Substitutions in a minibinder against an acyl-CoA thioesterase

The target is an acyl-CoA thioesterase from Gammaproteobacteria.

Target sequence: MNLAQFTHITEEHVRWGDCDMLGHVNNTLFLRYIESARIAYIEEVMHSDLLPGAQVGWVIADLHCNFRGQLHYPAKLETGSRITRVGSSSATIEAAIFANGEPAPVFTSTAVIVWCDYQEGKSLRIPDRIREAIRGHEGDVEGL

Starting binder sequence: GFRILTPEEKARYDELFAKAMRAFEAAKNEQIEGEVFFDGVYPASRQENAISALDVVLAKFFLKSKNAELRAASQEFLDEVKSLQ

Computed backbone of the complex, before any changes:
């Protein structure tokens, strides 16, 4: 797994406030970085607004995370994301965080996200416009 | 779908999660690594008064700690989440 395998890249610099007094990056923040990258993918690739009070949207149905390493301040982070599979109502998004140009990721995740009616709690078919947007960005994807 | 907590349930949830986070901060310099799996139906972004998938993943990650107090606080939080489902 390397950064070049990902189709959507977000960049961040670790802030001093993200660290303990010894300069260690708080591992809990990897989850926030991945969440930010997932939101950016949804907004930028799927062209979907994530507005408060929306009646439909994505839920996480499965999440696998691997905490692979620890960082010290200062650090530049590059988070790669890609969709690897699209089903009727679900998609698999993979993400990995790379630091300081190093080839091995410090954190990886795989999430299954599902398009849902929030009020009824039921899965819905992913709209064709989103499916086409994913195809346009990712190219060939299992299930598309 | 996903469970909306009452104000009383939310207060207890937040108390227990904060306890786990304080134990984590007190366990300075420990390197924890490993895989964490989570299944459930939770919003992809934070929703007010809903159980957070990220909170659950983090608490499960804390169970890998060598620090017994962190493991205990994290288990208490996870037991509460289970009771809310």
């Amino acid at each position: 797994m390397n950064l070049a395998q990902f189709t959507h890249i977000t960049e961040e610099h670790v802030r001093w406030g993200d660290c303990d007094m010894l300069g260690h990056v708080n591992n809990t923040l990897f989850l926030r970085y991945i969440e930010s990258a997932r939101i950016a993918y949804i907004e930028e690739v799927m062209h979907s607004d994530l507005l408060p009070g929306a009646q439909v949207g994505w839920v996480i149905a499965d999440l696998h995370c691997n905490f692979r390493g620890q960082l010290h301040y200062p650090a530049k982070l590059e988070t790669g994301s890609r969709i690897t599979r699209v089903g009727s109502s679900s998609a698999t998004i993979e993400a990995a965080i790379f630091a300081n140009g190093e080839p091995a990721p410090v954190f990886t995740s795989t999430a299954v996200i599902v398009w849902c009616d929030y009020q009824e709690g039921k899965s819905l078919r992913i709209p064709d416009r989103i499916r086409e947007a994913i195809r346009g960005h990712e190219g060939d994807v299992e299930g598309l | 779908g996903f469970r909306i907590l009452t104000p009383e349930e939310k207060a207890r949830y937040d108390e227990l999660f904060a306890k786990a986070m304080r134990a984590f901060e007190a366990a300075k310099n420990e390197q924890i690594e490993g895989e964490v799996f989570f299944d459930g139906v939770y919003p992809a972004s934070r929703q007010e008064n809903a159980i957070s998938a990220l909170d659950v993943v983090l608490a499960k990650f804390f169970l890998k700690s060598k620090n017994a107090e962190l493991r205990a606080a994290s288990q208490e939080f996870l037991d509460e989440v289970k009771s809310l489902q």

All structures and effects on binding described here are computational predictions, not measurements.

1. The starting binder, the first incumbent, receives p.Glu35Asp, p.Asp39Ser, p.Tyr42Phe and p.Ala53Phe. Its Glu35 lies against target His64 and hydrogen-bonds to Asn66, while its Asp39 grazes target Ala61 and Asp62. Target Ile60 shares a backbone hydrogen bond with binder Tyr42 and brushes binder Ala53. The combination is predicted to be strongly deleterious and is dropped. No reliable binding arrangement emerges, so the cause cannot be traced.

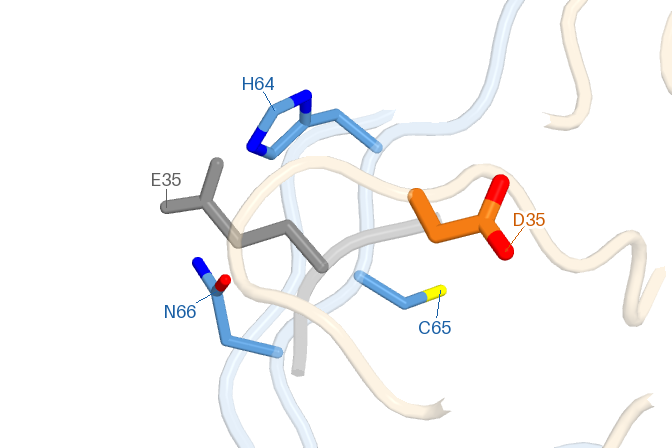
Binder p.Glu35Asp, with the old side chain in gray, the new one in orange, and target His64, Cys65 and Asn66 in blue. Only one of the repeated predictions is pictured each time, with dashes for its possible hydrogen bonds; only those that persist from model to model count as bonds in the text.

2. The substitution p.Phe38Val alters a binder strand residue that meets target Leu63 through both packing and a backbone hydrogen bond. It is predicted to be strongly beneficial, and this design becomes the incumbent. Val38 keeps only the hydrogen bond, while binder Ser45, Arg46 and Val57 gain contacts with target Ile39, Glu35 and Phe67, respectively. Some contacts with target Thr28 and Asn66 are lost. Valine suits strands, and its smaller size may let the binder settle more favorably.

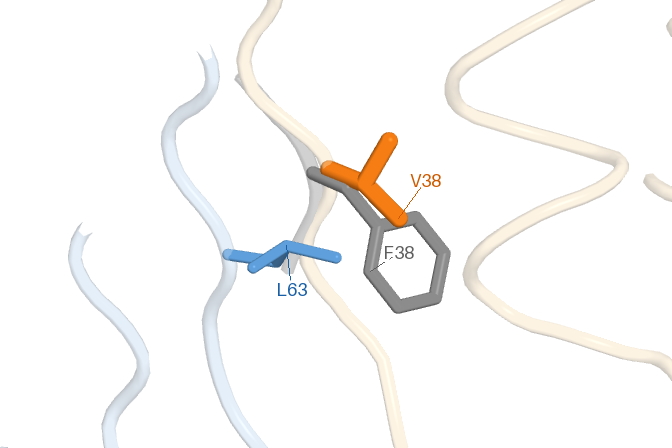
Binder p.Phe38Val beside target Leu63.

3. This design combines p.Glu33Val, p.Gly34Phe, p.Glu35Val and p.Val41Leu. In order, the original residues contact target Arg68, the Phe67 backbone, His64 together with Asn66, and Val59. The set is predicted to be strongly deleterious, and the incumbent stays. The complex cannot be modelled with confidence. A ring replacing glycine might crowd the paired strands, but that substitution is not tested alone.

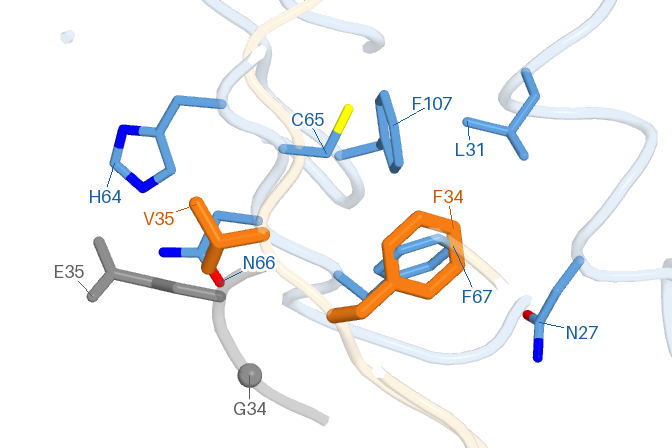
Binder p.Glu35Val and p.Gly34Phe, overlaid on the incumbent's pose, with target residues including His64, Asn66 and Phe67.

4. With p.Val41Lys, a charged side chain replaces a binder loop residue resting on target Val59. The change is predicted to be neutral and is not kept. Lysine only skims target Val59, Ile60 and Gly121, and binder Phe2 also loses contact with Val59, suggesting that close packing there contributes little.

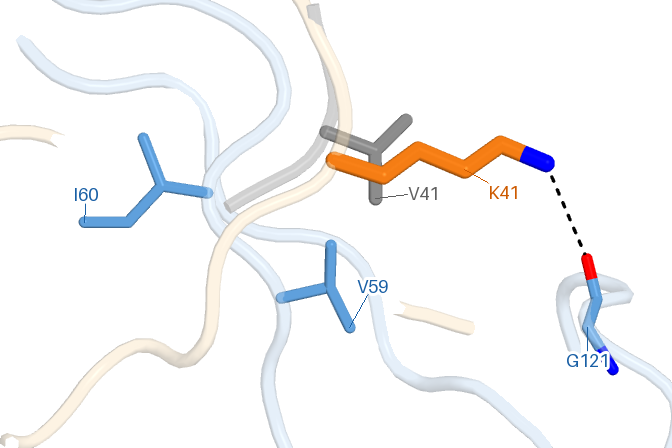
Binder p.Val41Lys near target Val59, Ile60 and Gly121.

5. In the binder's first helix, p.Met21Glu replaces a methionine that touches target Thr28. This is predicted to be neutral, so Met21 remains. Glutamate finds no lasting partner on the target, which implies that the original contact is peripheral.

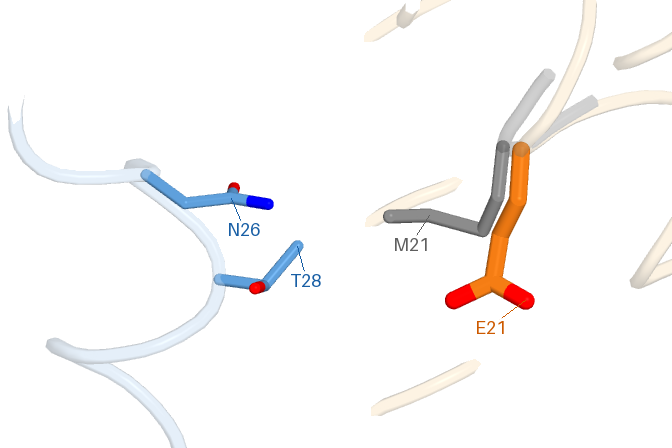
Binder p.Met21Glu with target Asn26 and Thr28.

6. The substitution p.Ala44Tyr enlarges a binder loop residue that sits against target Trp58 and hydrogen-bonds through its backbone to Trp58 and Arg38. It is predicted to be neutral and is set aside. Tyrosine reaches target Arg38, Ile39, Ile42, Leu50, Trp58, Ile60 and Ile113, and bonds to the Arg38 backbone. The alanine's backbone bonds disappear, however, perhaps cancelling the gain from burying a ring in this largely hydrophobic patch.

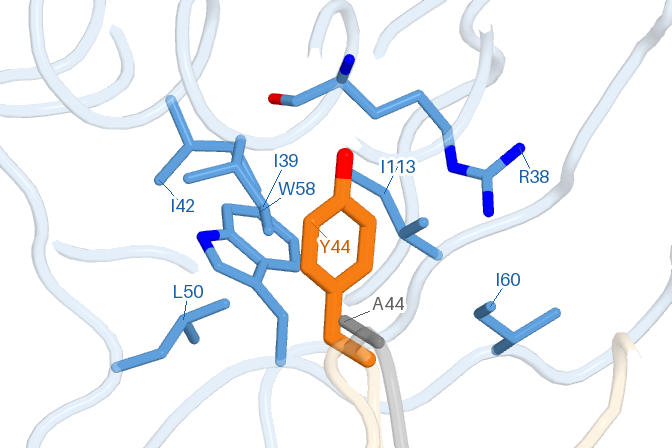
Binder p.Ala44Tyr among target Arg38, Ile39, Ile42, Leu50, Trp58, Ile60 and Ile113.

7. Here p.Asp39Ser is made alone, at a binder strand position in faint contact with target Ala61. The design is predicted to be beneficial and becomes the incumbent. Serine hydrogen-bonds to target Asp62. An uncharged hydroxyl probably suits this acidic neighbor better than a second carboxylate does.

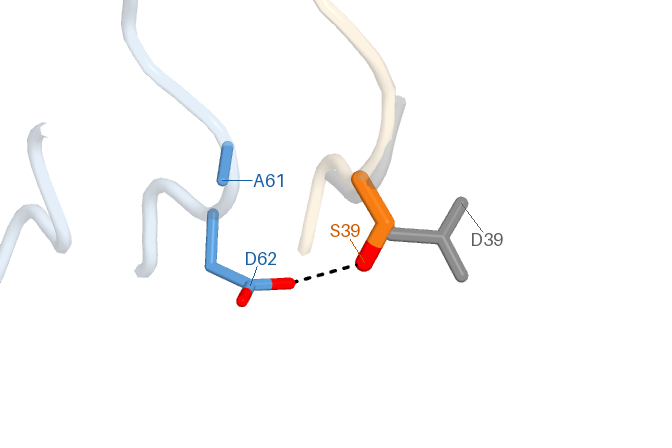
Binder p.Asp39Ser beside target Ala61 and Asp62.

8. The next design carries p.Met21Gln, p.Gly34Gln, p.Ser45Tyr and p.Phe61Val. On the target, the methionine brushes Thr28, the glycine pairs with the Phe67 backbone, the serine touches Ile39, and the phenylalanine meets Asn27 and Phe67. Together the substitutions are predicted to be deleterious, and none is retained. Binder Gln21 has no stable contact, Gln34 preserves the backbone bond, Tyr45 adds target Glu35 and Leu50, and Val61 loses target Asn27. Added bulk or lost packing could be responsible, but the effects cannot be separated.

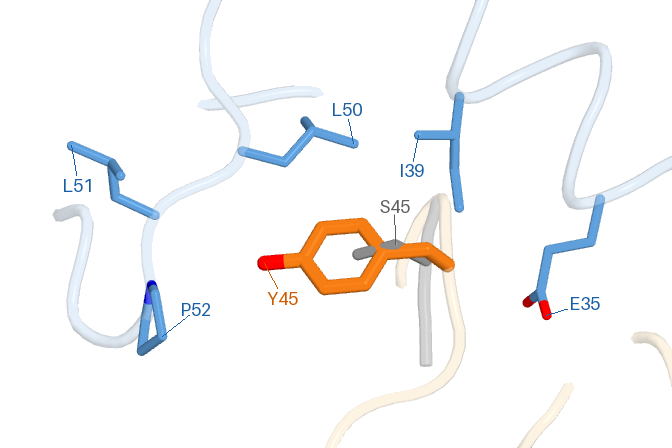
Binder p.Ser45Tyr with target Glu35, Ile39, Leu50, Leu51 and Pro52.

9. In the binder's second helix, p.Leu54Glu replaces a leucine lying against target Leu31 and Glu35. The exchange is predicted to be neutral, leaving the incumbent in place. Glutamate still touches Leu31 and forms a salt bridge with target Arg38, but repulsion from target Glu35 may offset that attraction.

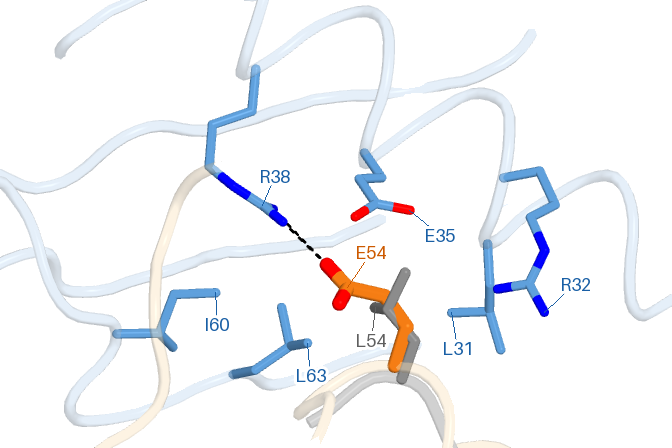
Binder p.Leu54Glu with target residues including Leu31, Arg32, Glu35 and Arg38.

10. The substitution p.Phe61Ile removes a binder ring that contacts target Asn27 and Phe67. It is predicted to be neutral and is not adopted. Isoleucine holds only Phe67, while binder Ile32 and Leu58 pick up contacts with Asn27. An aliphatic side chain seems sufficient here, possibly because other residues compensate.

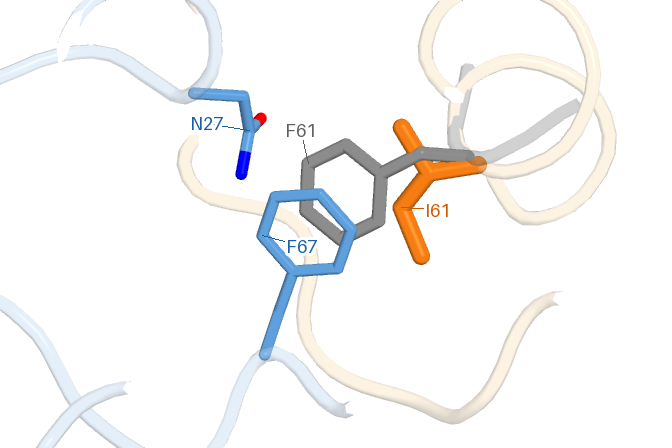
Binder p.Phe61Ile near target Asn27 and Phe67.

11. Just beyond the binder strand, p.Gly40Val replaces a glycine whose backbone pairs with target Ala61. The design is predicted to be strongly deleterious and is discarded. The backbone bond survives, and although binder Ser45 leaves target Ile39, other contacts form. These changes do not explain so large a penalty. The loop may need a conformation that glycine adopts easily and branched valine resists.

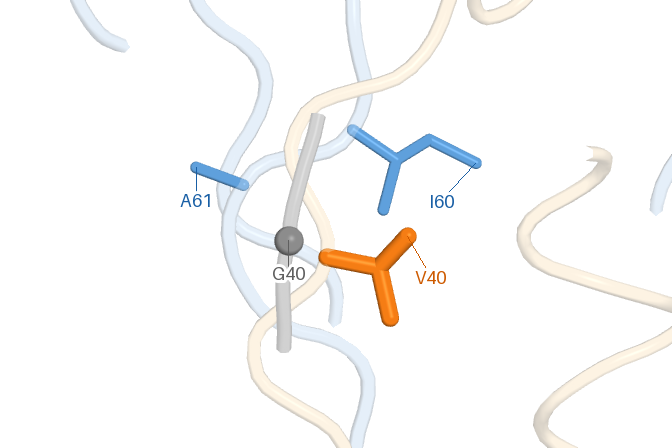
Binder p.Gly40Val beside target Ile60 and Ala61.

12. This design joins p.Phe24Trp, p.Phe37Ser, p.Leu54Glu and p.Phe61Leu. In the binder, Phe24 grazes target Asn26, Phe37 rests on target His64, Leu54 meets target Leu31 and Glu35, and Phe61 touches target Asn27 and Phe67. The combination is predicted to be beneficial and becomes the incumbent. Trp24 now packs against Asn26, Ser37 hydrogen-bonds to His64, Glu54 bridges to target Arg38, and Leu61 keeps both partners. Binder Asn29 gains target Asp20 and Asn26, and binder Gly1 bonds to target Tyr118, although binder Ala44 loses its backbone bond to target Trp58. Since p.Leu54Glu alone is neutral, the gain probably involves the other substitutions, singly or in concert.

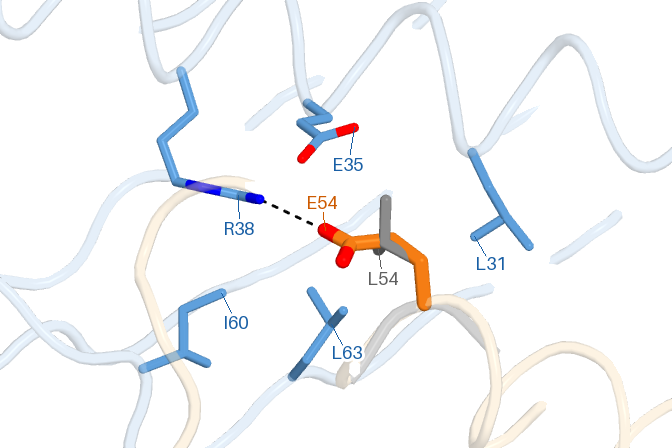
Binder p.Leu54Glu with target Leu31, Glu35, Arg38, Ile60 and Leu63.

13. Next come p.Glu30Ser, p.Val36Tyr, p.Ser39His and p.Ser45Ile. On the target, the outgoing residues respectively brush Asn27, pair with the Cys65 backbone, hydrogen-bond to Asp62 and touch Ile39. The set is predicted to be deleterious, so the incumbent stands. In the binder, Ser30 bonds to target Asp20 and Asn27, Tyr36 adds target Phe67, His39 keeps the Asp62 bond, and Ile45 adds target Leu50. Binder Gly1 and Asn29 lose their recently gained contacts, which may outweigh these additions, but no single substitution can be blamed.

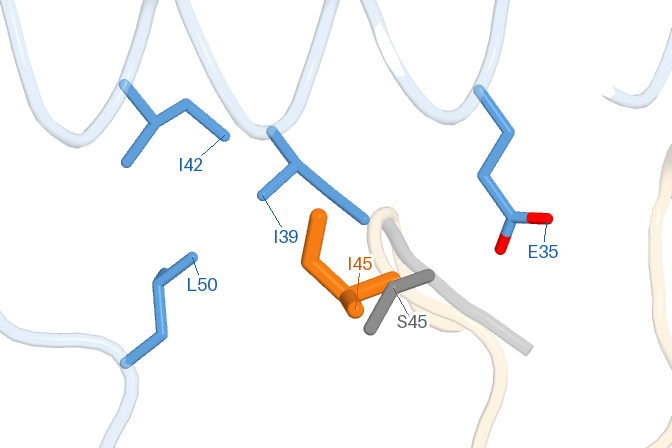
Binder p.Ser45Ile among target Glu35, Ile39, Ile42 and Leu50.

14. The substitution p.Glu35Ala shortens a binder strand residue that hydrogen-bonds to target His64 and lies across His64 and Asn66. It is predicted to be neutral and is not kept. Alanine scarcely reaches either residue, but binder Ala44 regains its bond to target Trp58, and binder Arg46 forms a salt bridge with the target's Glu35. The lost interactions appear either minor or compensated.

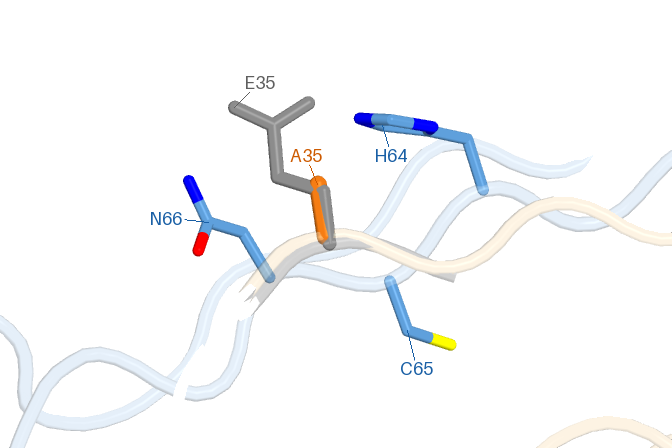
Binder p.Glu35Ala opposite target His64, Cys65 and Asn66.

15. Near the binder's amino terminus, p.Phe2Ile replaces a ring resting on target Tyr118. The effect is predicted to be neutral, and Phe2 stays. Isoleucine touches both target Val59 and Tyr118, while binder Gly1 loses its backbone bond to Tyr118, plausibly an even trade.

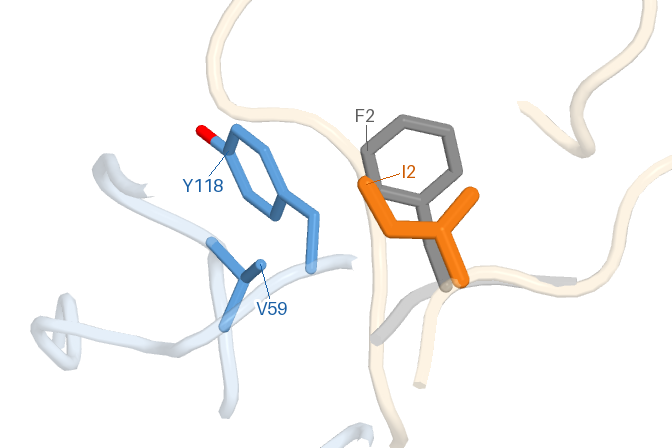
Binder p.Phe2Ile beside target Val59 and Tyr118.

16. With p.Leu58Val, a binder helix residue contacting target Thr28 and Leu31 becomes smaller. This design is predicted to be neutral and does not displace the incumbent. Valine retains only Thr28, and binder Glu33 gains contact with target Phe67. Reaching Leu31 from this position seems dispensable.

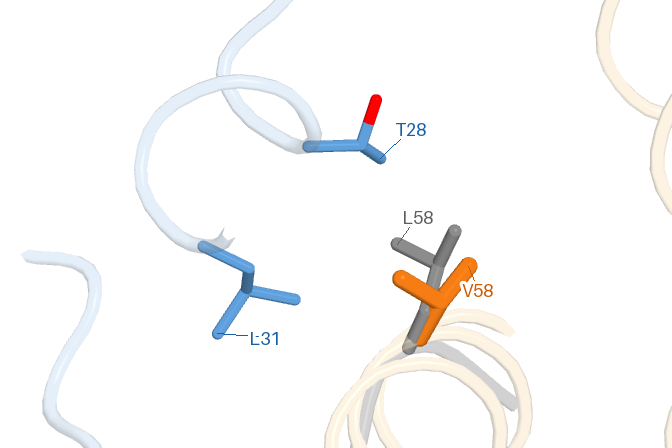
Binder p.Leu58Val near target Thr28 and Leu31.

17. The substitution p.Glu35Met removes the binder carboxylate that bonds to target His64 and lies beside Asn66. It is predicted to be neutral, and glutamate is retained. Methionine packs against Asn66 alone, while binder Ser37 gains packing against His64. As with alanine, the result suggests that this position needs neither the charge nor the hydrogen bond.

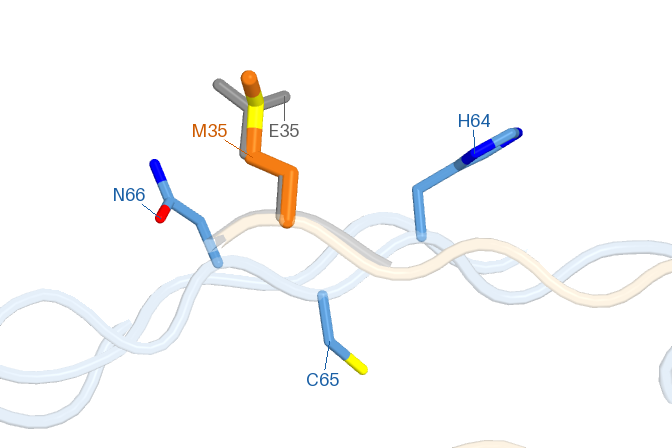
Binder p.Glu35Met opposite target His64, Cys65 and Asn66.

The best design overall is design 12, which carries p.Phe24Trp, p.Phe37Ser, p.Phe38Val, p.Asp39Ser, p.Leu54Glu and p.Phe61Leu. Its interface is modelled with confidence, and its predicted binding is far better than that of the starting binder.

Final binder sequence: GFRILTPEEKARYDELFAKAMRAWEAAKNEQIEGEVSVSGVYPASRQENAISAEDVVLAKLFLKSKNAELRAASQEFLDEVKSLQ

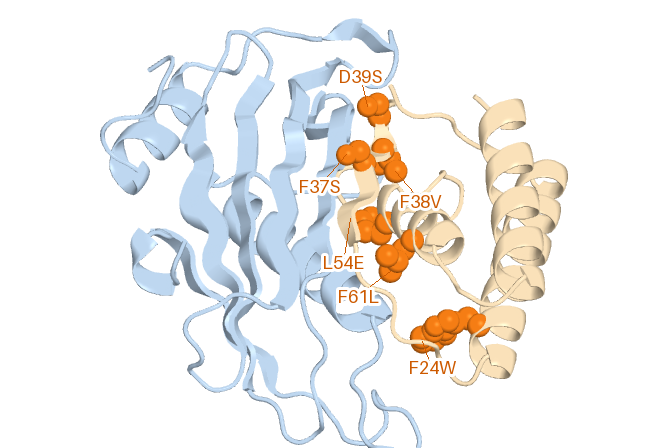
The final complex, with the target in pale blue, the binder in pale orange, and side chains that differ from the start as orange spheres.

The predictions favor a binder that pairs its backbone with the target's strand, with binder positions 34, 36, 38, 40 and 42 bonding to target Phe67, Cys65, Leu63, Ala61 and Ile60. Compact side chains suit the middle of this segment: valine over phenylalanine at 38, serine over aspartate at 39 opposite target Asp62, and glycine at 40. Serine at 37, facing target His64, and tryptophan at 24, against target Asn26, are supported only as part of a group.

The binder's second helix supplies hydrophobic packing through Val57, Leu58 and Leu61, around target Leu31 and Phe67, and position 61 needs no aromatic ring. Position 54 accepts leucine or glutamate. The single substitutions tried at binder positions 2, 21, 35, 41, 44 and 58 make little predicted difference, even when they add contacts.

The clearest things to avoid are valine at 40, phenylalanine at 38 and aspartate at 39. Larger residues at 34 and 45 also warrant caution, although they appear only in deleterious combinations and their individual effects are unknown.